Antibody Fv variants against a Roseomonas DUF2171 domain-containing protein

The target is a DUF2171 domain-containing protein from Roseomonas.

Target sequence: MVDTTMIQEGMAVVDCQGEALGSVDHLGAGRLLLRQGAGPVRPIPLSEVSEVRGEAVVLQLSRSEVQRLKQRPDRESHTEA

Starting Fv, with each chain numbered sequentially: VH: QVQLQESGPGLVKPSETLSLTCTVSGFTDSDSNWHWVRQAPGKGLEWLGVIFGFKYTIYNTPFTSRLTISVDTSKNQFSLKLSSVTAADTAVYYCARSENFILLHWGQGTLVTVSS VL: EIVLTQSPDFQSVTPKEKVTITCRASQSVRRHLHWYQQKPDQSPKLLIKHASTLESGIPSRFSGSGSGTDFTLTINSLEAEDAATYYCQQSFSALRTFGQGTKLEIK

Predicted complex (target, then binder):
Amino acid sequence: MVDTTMIQEGMAVVDCQGEALGSVDHLGAGRLLLRQGAGPVRPIPLSEVSEVRGEAVVLQLSRSEVQRLKQRPDRESHTEA
Amino acid sequence: QVQLQESGPGLVKPSETLSLTCTVSGFTDSDSNWHWVRQAPGKGLEWLGVIFGFKYTIYNTPFTSRLTISVDTSKNQFSLKLSSVTAADTAVYYCARSENFILLHWGQGTLVTVSS
Amino acid sequence: EIVLTQSPDFQSVTPKEKVTITCRASQSVRRHLHWYQQKPDQSPKLLIKHASTLESGIPSRFSGSGSGTDFTLTINSLEAEDAATYYCQQSFSALRTFGQGTKLEIK
Repeated sequence: MVDTTMIQEGMAVVDCQGEALGSVDHLGAGRLLLRQGAGPVRPIPLSEVSEVRGEAVVLQLSRSEVQRLKQRPDRESHTEA
Repeated sequence: QVQLQESGPGLVKPSETLSLTCTVSGFTDSDSNWHWVRQAPGKGLEWLGVIFGFKYTIYNTPFTSRLTISVDTSKNQFSLKLSSVTAADTAVYYCARSENFILLHWGQGTLVTVSS
Repeated sequence: EIVLTQSPDFQSVTPKEKVTITCRASQSVRRHLHWYQQKPDQSPKLLIKHASTLESGIPSRFSGSGSGTDFTLTINSLEAEDAATYYCQQSFSALRTFGQGTKLEIK
């Protein structure tokens, strides 16, 4: 289990291939909120963090996996009518 | 105790690649965050990019296609390569190390002039 | 990209007077704003970290304040050796940016 207690606002976030994704906006509810420019933040579960190195957080997902995961999240208590 | 020193050619011809090395005394581990910053004559500081953990890089937006930052741990060095230079790349180049998100340790800087 | 705009760009100042330099961010950087001093022909030197914390070894006449988008560096009683250029810098984003600088000269 990666020690995520060292994750702080402003840390770089990179994917499993070392590609930059953005920055840590803040942490909450077992998630890292990824900031990718001026738009809305993207919640990333802390379980996806593979390592923390200096001022960088490395995810175990690729950029495209992060994009795919967050583009189709909305199935919780949401019930189609 | 960490000391940084830039080295490399002071004169580079247009269209060629600017190549600099920062030698680190007291280099310790993979948790270090190594930056390049430049300053054109009479101008302000411009952050170029950073390398984390010996391999993870982030570059300032205008430089993403031209800039490479890398580390040679066997020599306690990190380097900058900036391709396709023009006179606008004439500047003093600084290497720096961040600690707690702050650029705390700076090299002395080296002037690179881009001229025919 | 987070743009930092300093004011003024240049100021000619008299020793012993109070000097105020401002830094405005294009979006909130919370308290992740730092101040550096650069004397002629020298590398930048950290003065203030995290908006208001004075770096060890820096004279107490320097102080910083602010959060969010508006930040101030104050020199309460200017000394001759304070003639320098001052830069703010944000670390809220991994893509760091500097303000354009404020040059202080002694009259």

All the structures here are computed, and every binding outcome is inferred from them rather than measured.

Computationally, the candidate carrying heavy-chain F101W binds far less well than its parent, the starting Fv. In CDR-H3, Phe101 rests against target Gln8, Met11 and Glu55, and its backbone hydrogen-bonds to Glu55. With tryptophan, the complex can't be modelled reliably, so there are no new contacts to read. The larger ring may simply not fit.

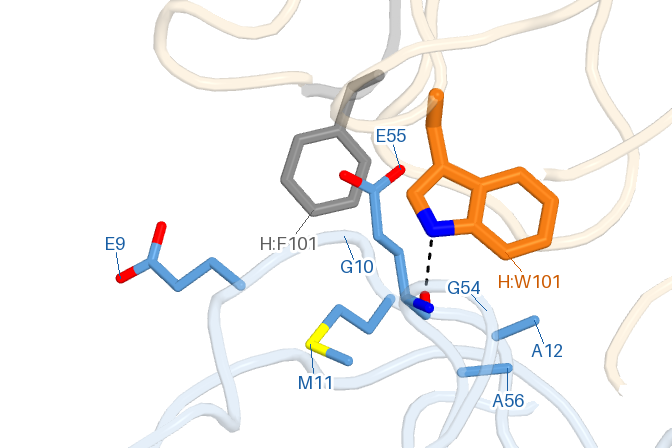
Heavy-chain F101W near target Met11 and Glu55, with the old side chain gray, the new one orange and target residues blue. In every panel, a dashed line is a polar contact in that particular model; the text counts only contacts that most of the models share.

The predicted verdict on heavy-chain S30Y is that it makes little difference. This CDR-H1 serine only grazes target Arg53, and tyrosine finds no lasting partner. Elsewhere, heavy-chain Asp31 gains a salt bridge to Arg53, heavy-chain Asn33 loses its hydrogen bond to the target Glu55 backbone, and heavy-chain Phe52 trades Glu55 for target Val14. These shifts may cancel out, and the parent stays.

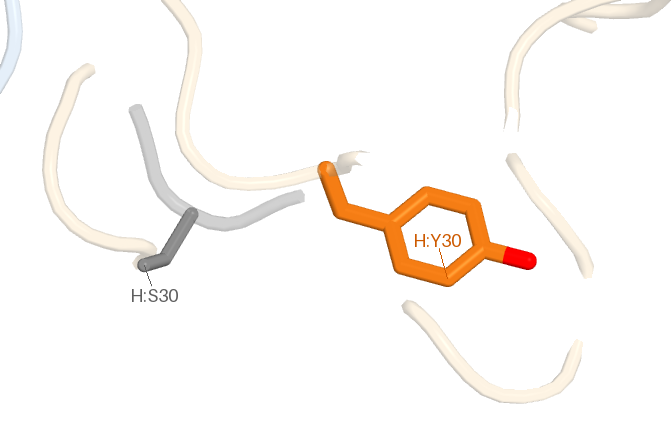
Heavy-chain S30Y, with the old binder superimposed on the new model.

For light-chain R30I, we'd expect much weaker binding than the parent's. Arg30, in CDR-L1, forms salt bridges with target Glu9 and Asp25 and hydrogen-bonds to the Asp25 backbone. The isoleucine candidate has no trustworthy binding arrangement, plausibly because a short hydrocarbon offers these acids neither a charge nor a hydrogen-bond donor.

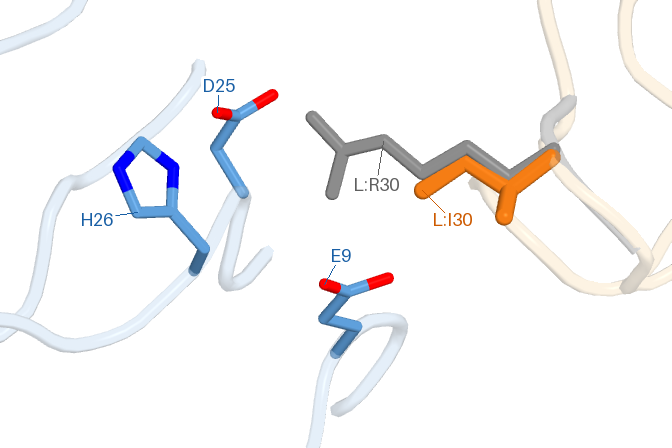
Light-chain R30I overlaid on the parent's model, with target Glu9, Asp25 and His26.

With heavy-chain N33R, the Fv is predicted to bind far less strongly. Asn33 of CDR-H1 lies against the target's Gly54 and Glu55 loop and hydrogen-bonds to its backbone. Arginine leaves the placement of the Fv uncertain. Such a close approach to a backbone probably suits a short amide and leaves little room for a long, charged side chain.

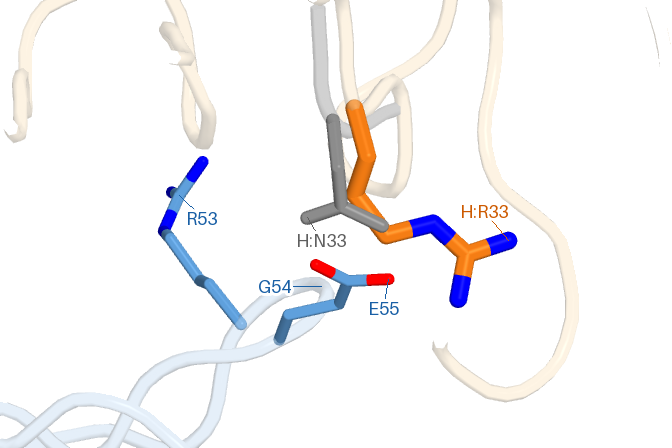
Heavy-chain N33R beside target Arg53, Gly54 and Glu55.

In the computed comparison, heavy-chain F52L binds better than the parent and is carried forward. The CDR-H2 phenylalanine touches target Ala12, Glu55 and Ala56, while leucine keeps only Glu55 and Ala56. Heavy-chain Ile58 also leaves Ala12, and light-chain Phe92 picks up target Asp25. A smaller hydrophobe may let the Fv seat more comfortably, though the contacts alone don't explain the gain.

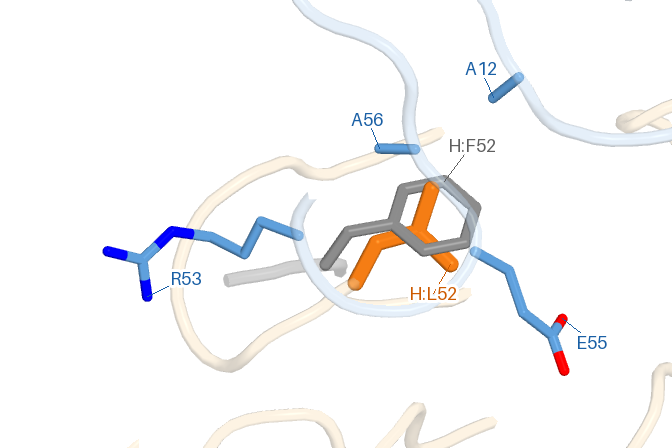
Heavy-chain F52L among target Ala12, Glu55 and Ala56.

Heavy-chain F101M is predicted to be beneficial, and it joins F52L in the parent. Methionine preserves the contacts with target Met11 and Glu55, including the backbone hydrogen bond, and exchanges target Gln8 for Gly10. Light-chain His32 and Phe92 now lean on target Glu9, and heavy-chain Ile58 returns to target Ala12, although heavy-chain Tyr56 loses its hydrogen bond to target Glu51. Taken with the tryptophan result, this suggests a site that prefers a slim, flexible hydrophobe to a rigid ring.

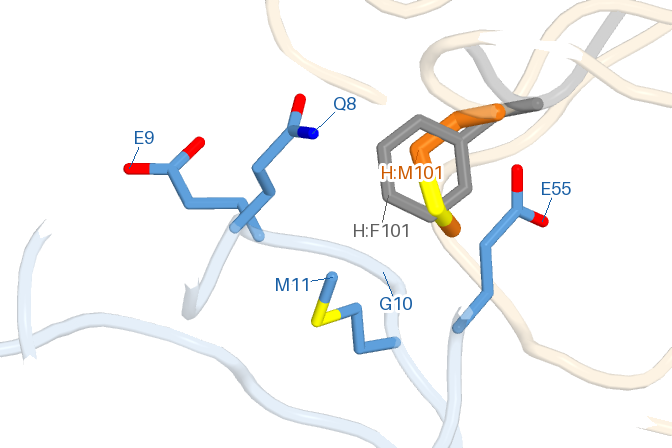
Heavy-chain F101M with target Gln8, Gly10, Met11 and Glu55.

We'd expect the light-chain H32Y candidate to bind much more weakly than this parent. His32, in CDR-L1, both touches target Glu9 and hydrogen-bonds to it, whereas tyrosine only touches it. Light-chain Phe92 also comes away from target Glu9 and Asp25, and heavy-chain Ile58 from target Ala12. Tyrosine can donate a hydrogen bond, but its longer reach probably puts the donor in the wrong place.

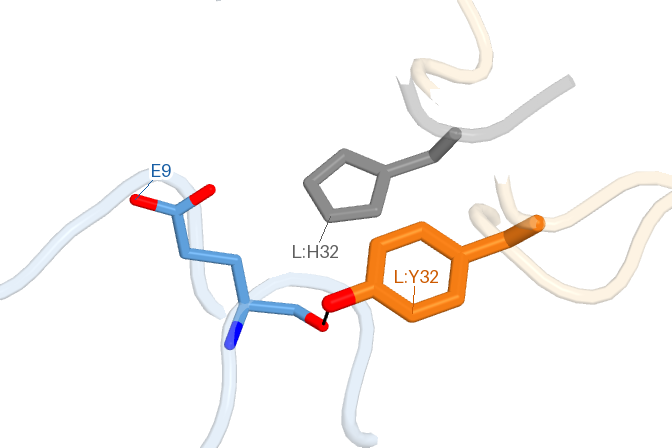
Light-chain H32Y next to target Glu9.

If the parent takes heavy-chain Y56L, its modelled binding drops sharply. The CDR-H2 tyrosine spreads across target Val14, Gly18, Arg53 and Val58, and leucine reaches only Val14. The hydrogen bond from the heavy-chain Gly53 backbone to target Arg53 goes too, as does the contact of heavy-chain Ile58 with target Ala12. Being hydrophobic is apparently not enough, since this patch seems to need the breadth of a ring.

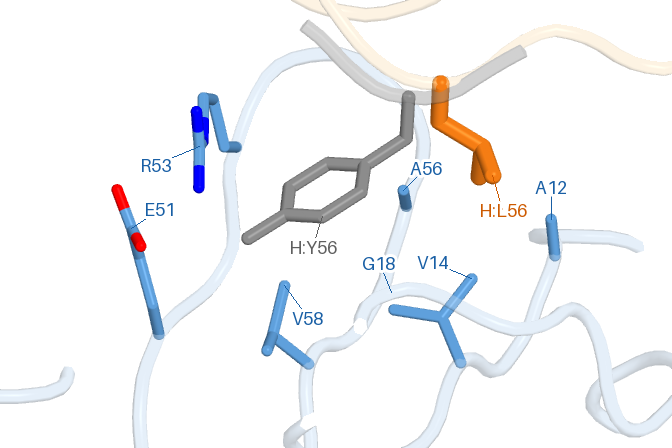
Heavy-chain Y56L with target Val14, Gly18, Arg53 and Val58.

Computationally, light-chain S93D compares favorably with the parent, so it is kept alongside the two heavy-chain mutations. Ser93 in CDR-L3 merely skims target Gly10, Ser23 and Arg35, while aspartate makes a definite hydrogen bond to Ser23. A carboxylate is a good acceptor, and this bond presumably outweighs the one lost between the backbones of light-chain Ala94 and target Gly10.

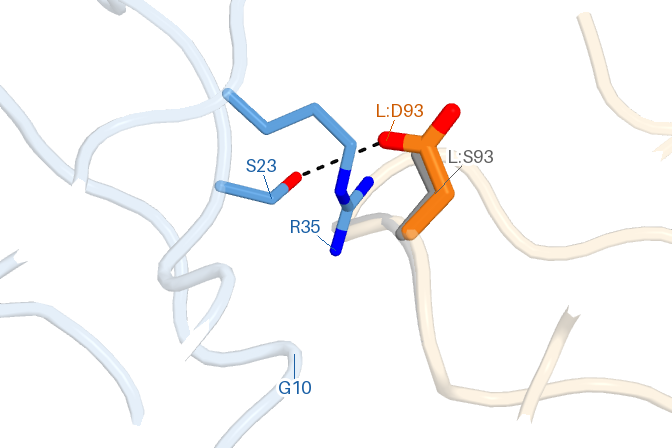
Light-chain S93D near target Gly10, Ser23 and Arg35.

Light-chain S91G comes out as inconsequential in the prediction and isn't kept. At this CDR-L3 position, serine and glycine alike make only glancing contact with target Glu9 and Gly10, so there is little to lose. Heavy-chain Asn100 gains hydrogen bonds to target Gln8 and Glu55, and heavy-chain Met101 reaches Gln8, but those additions bring no clear advantage.

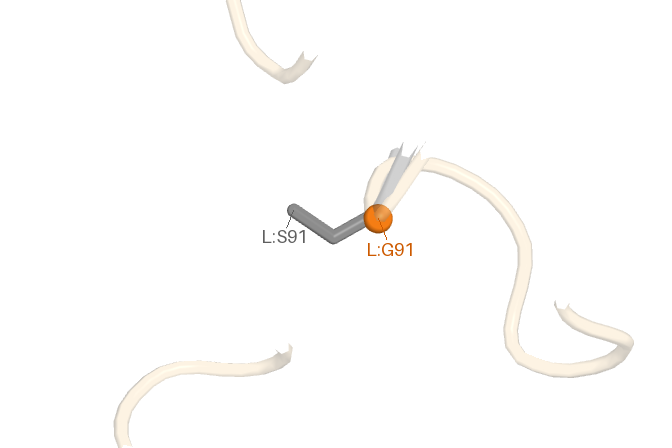
Close-up of light-chain S91G.

For light-chain R30D, the expected binding is weaker than the parent's. Arginine's salt bridges to target Glu9 and Asp25 give way to a negative charge close to Glu9, and light-chain Phe92 loses contact with both acids. Repulsion probably contributes, but neutral isoleucine also fares badly on the starting Fv, so the likely common cause is the missing arginine.

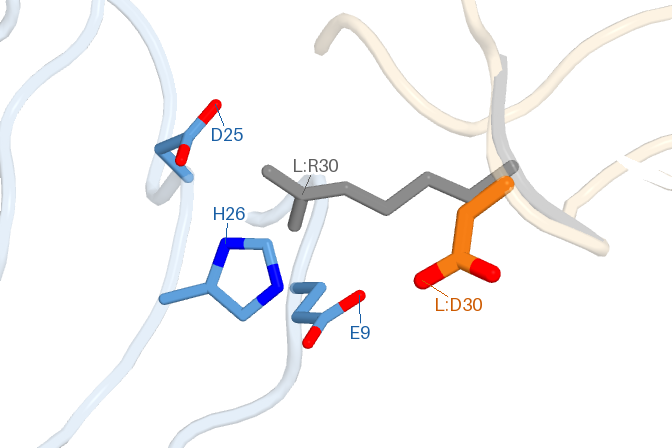
Light-chain R30D beside target Glu9, Asp25 and His26.

Given heavy-chain E99Y, the Fv is predicted to bind about as strongly as before, and the parent is unchanged. Either residue at this CDR-H3 position just brushes target Glu55. Even a swap from acid to aromatic seems to matter little when the side chain is so loosely involved.

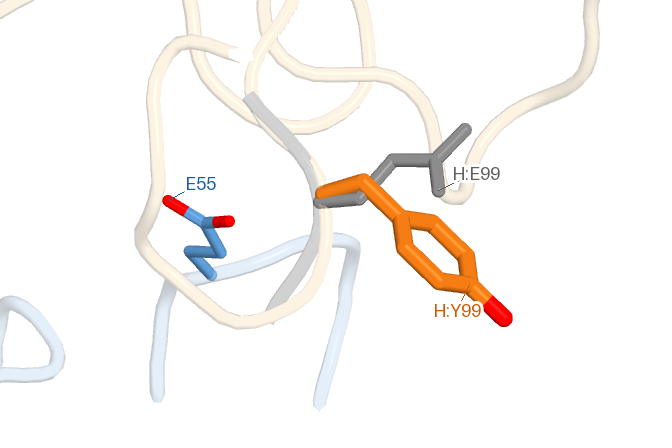
Heavy-chain E99Y near target Glu55.

In the model, light-chain H32N binds comparably to the parent, which keeps its histidine. Asparagine retains both the contact and the hydrogen bond with target Glu9, although light-chain Phe92 slips off target Asp25. Set beside tyrosine, this suggests that the position needs a compact hydrogen-bonding group and can do without a ring.

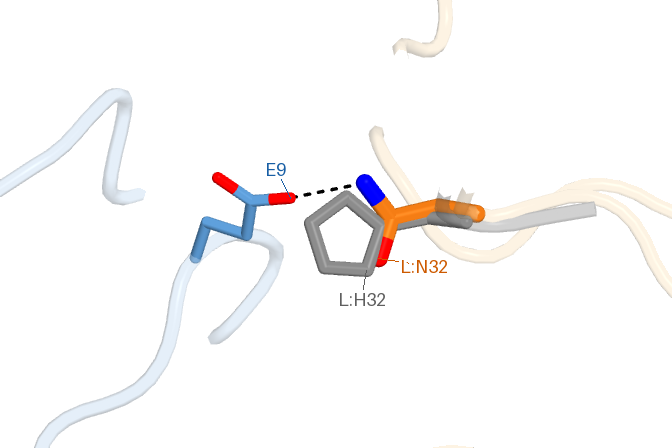
Light-chain H32N next to target Glu9.

The computed verdict on light-chain R96Q is detrimental. Arg96 of CDR-L3 forms a salt bridge with target Glu55, while glutamine, shorter and neutral, has no persistent contact with the target. A new hydrogen bond from the heavy-chain Asn100 backbone to Glu55 apparently can't make up for the lost charge pair.

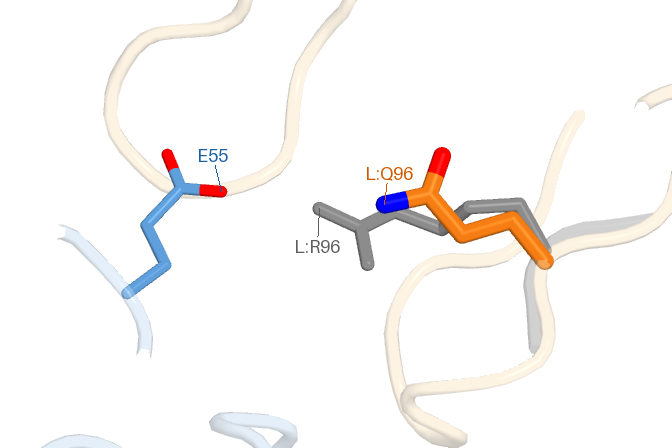
Light-chain R96Q with target Glu55.

For heavy-chain L52V, we'd expect binding on par with the parent's, so leucine stays. Valine holds the same contacts with target Glu55 and Ala56 and adds Gly54, while the heavy-chain Asn100 backbone gains a hydrogen bond to Glu55. The site seems content with either aliphatic side chain, both smaller than the original phenylalanine.

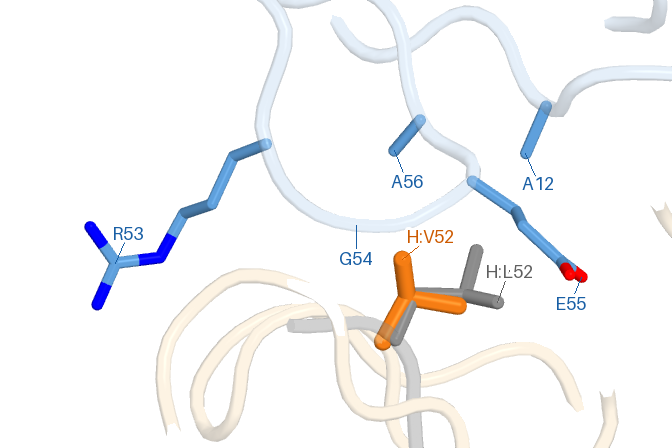
Heavy-chain L52V among target Gly54, Glu55 and Ala56.

If light-chain D93T is introduced, the Fv is predicted to bind less strongly. Aspartate's hydrogen bond to target Ser23 disappears, leaving threonine in faint contact with target Gly10 and Ser23. Light-chain Phe92 loses target Asp25, though heavy-chain Asn100 gains a hydrogen bond to target Gln8. Threonine behaves much like the original serine, which suggests that a short hydroxyl side chain can't stand in for the carboxylate.

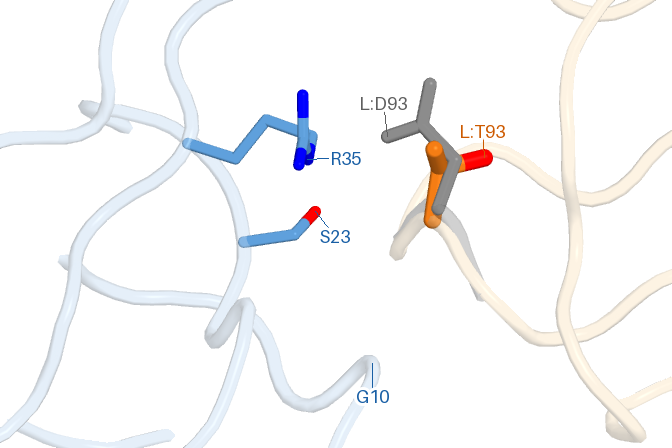
Light-chain D93T near target Gly10, Ser23 and Arg35.

The top-ranked candidate carries heavy-chain F52L+F101M and light-chain S93D. Its interface is modelled with confidence, and its predicted binding is far better than the starting Fv's.

Final sequence: VH: QVQLQESGPGLVKPSETLSLTCTVSGFTDSDSNWHWVRQAPGKGLEWLGVILGFKYTIYNTPFTSRLTISVDTSKNQFSLKLSSVTAADTAVYYCARSENMILLHWGQGTLVTVSS VL: EIVLTQSPDFQSVTPKEKVTITCRASQSVRRHLHWYQQKPDQSPKLLIKHASTLESGIPSRFSGSGSGTDFTLTINSLEAEDAATYYCQQSFDALRTFGQGTKLEIK

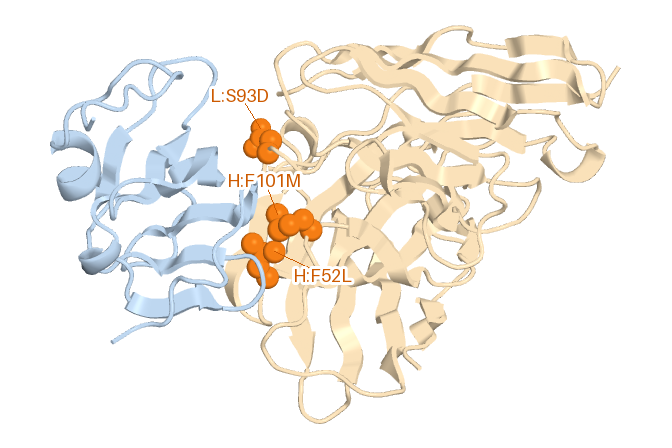
The whole final complex, with the target pale blue, the binder pale orange and the side chains that differ from the start as orange spheres.

Overall, the predictions favor a binder that pairs up with the target's acids. That means arginine at light-chain 30 for target Glu9 and Asp25, arginine at light-chain 96 for target Glu55, and a compact donor, histidine or asparagine, at light-chain 32 for Glu9. Glu55 is also held by heavy-chain Asn33, Ser98 and the backbone of Met101. At light-chain 93, the preference is for aspartate bonded to target Ser23.

The favored nonpolar side chains differ in size from site to site: a broad tyrosine at heavy-chain 56 over target Val14 and Val58, leucine or valine at heavy-chain 52 against target Glu55 and Ala56, and a flexible methionine at heavy-chain 101 beside target Gly10 and Met11. The mutations tried at heavy-chain 30 and 99 and light-chain 91 offer little. The predictions argue against giving up either arginine, shrinking heavy-chain Tyr56, or putting bulkier residues at heavy-chain 33, heavy-chain 101 or light-chain 32.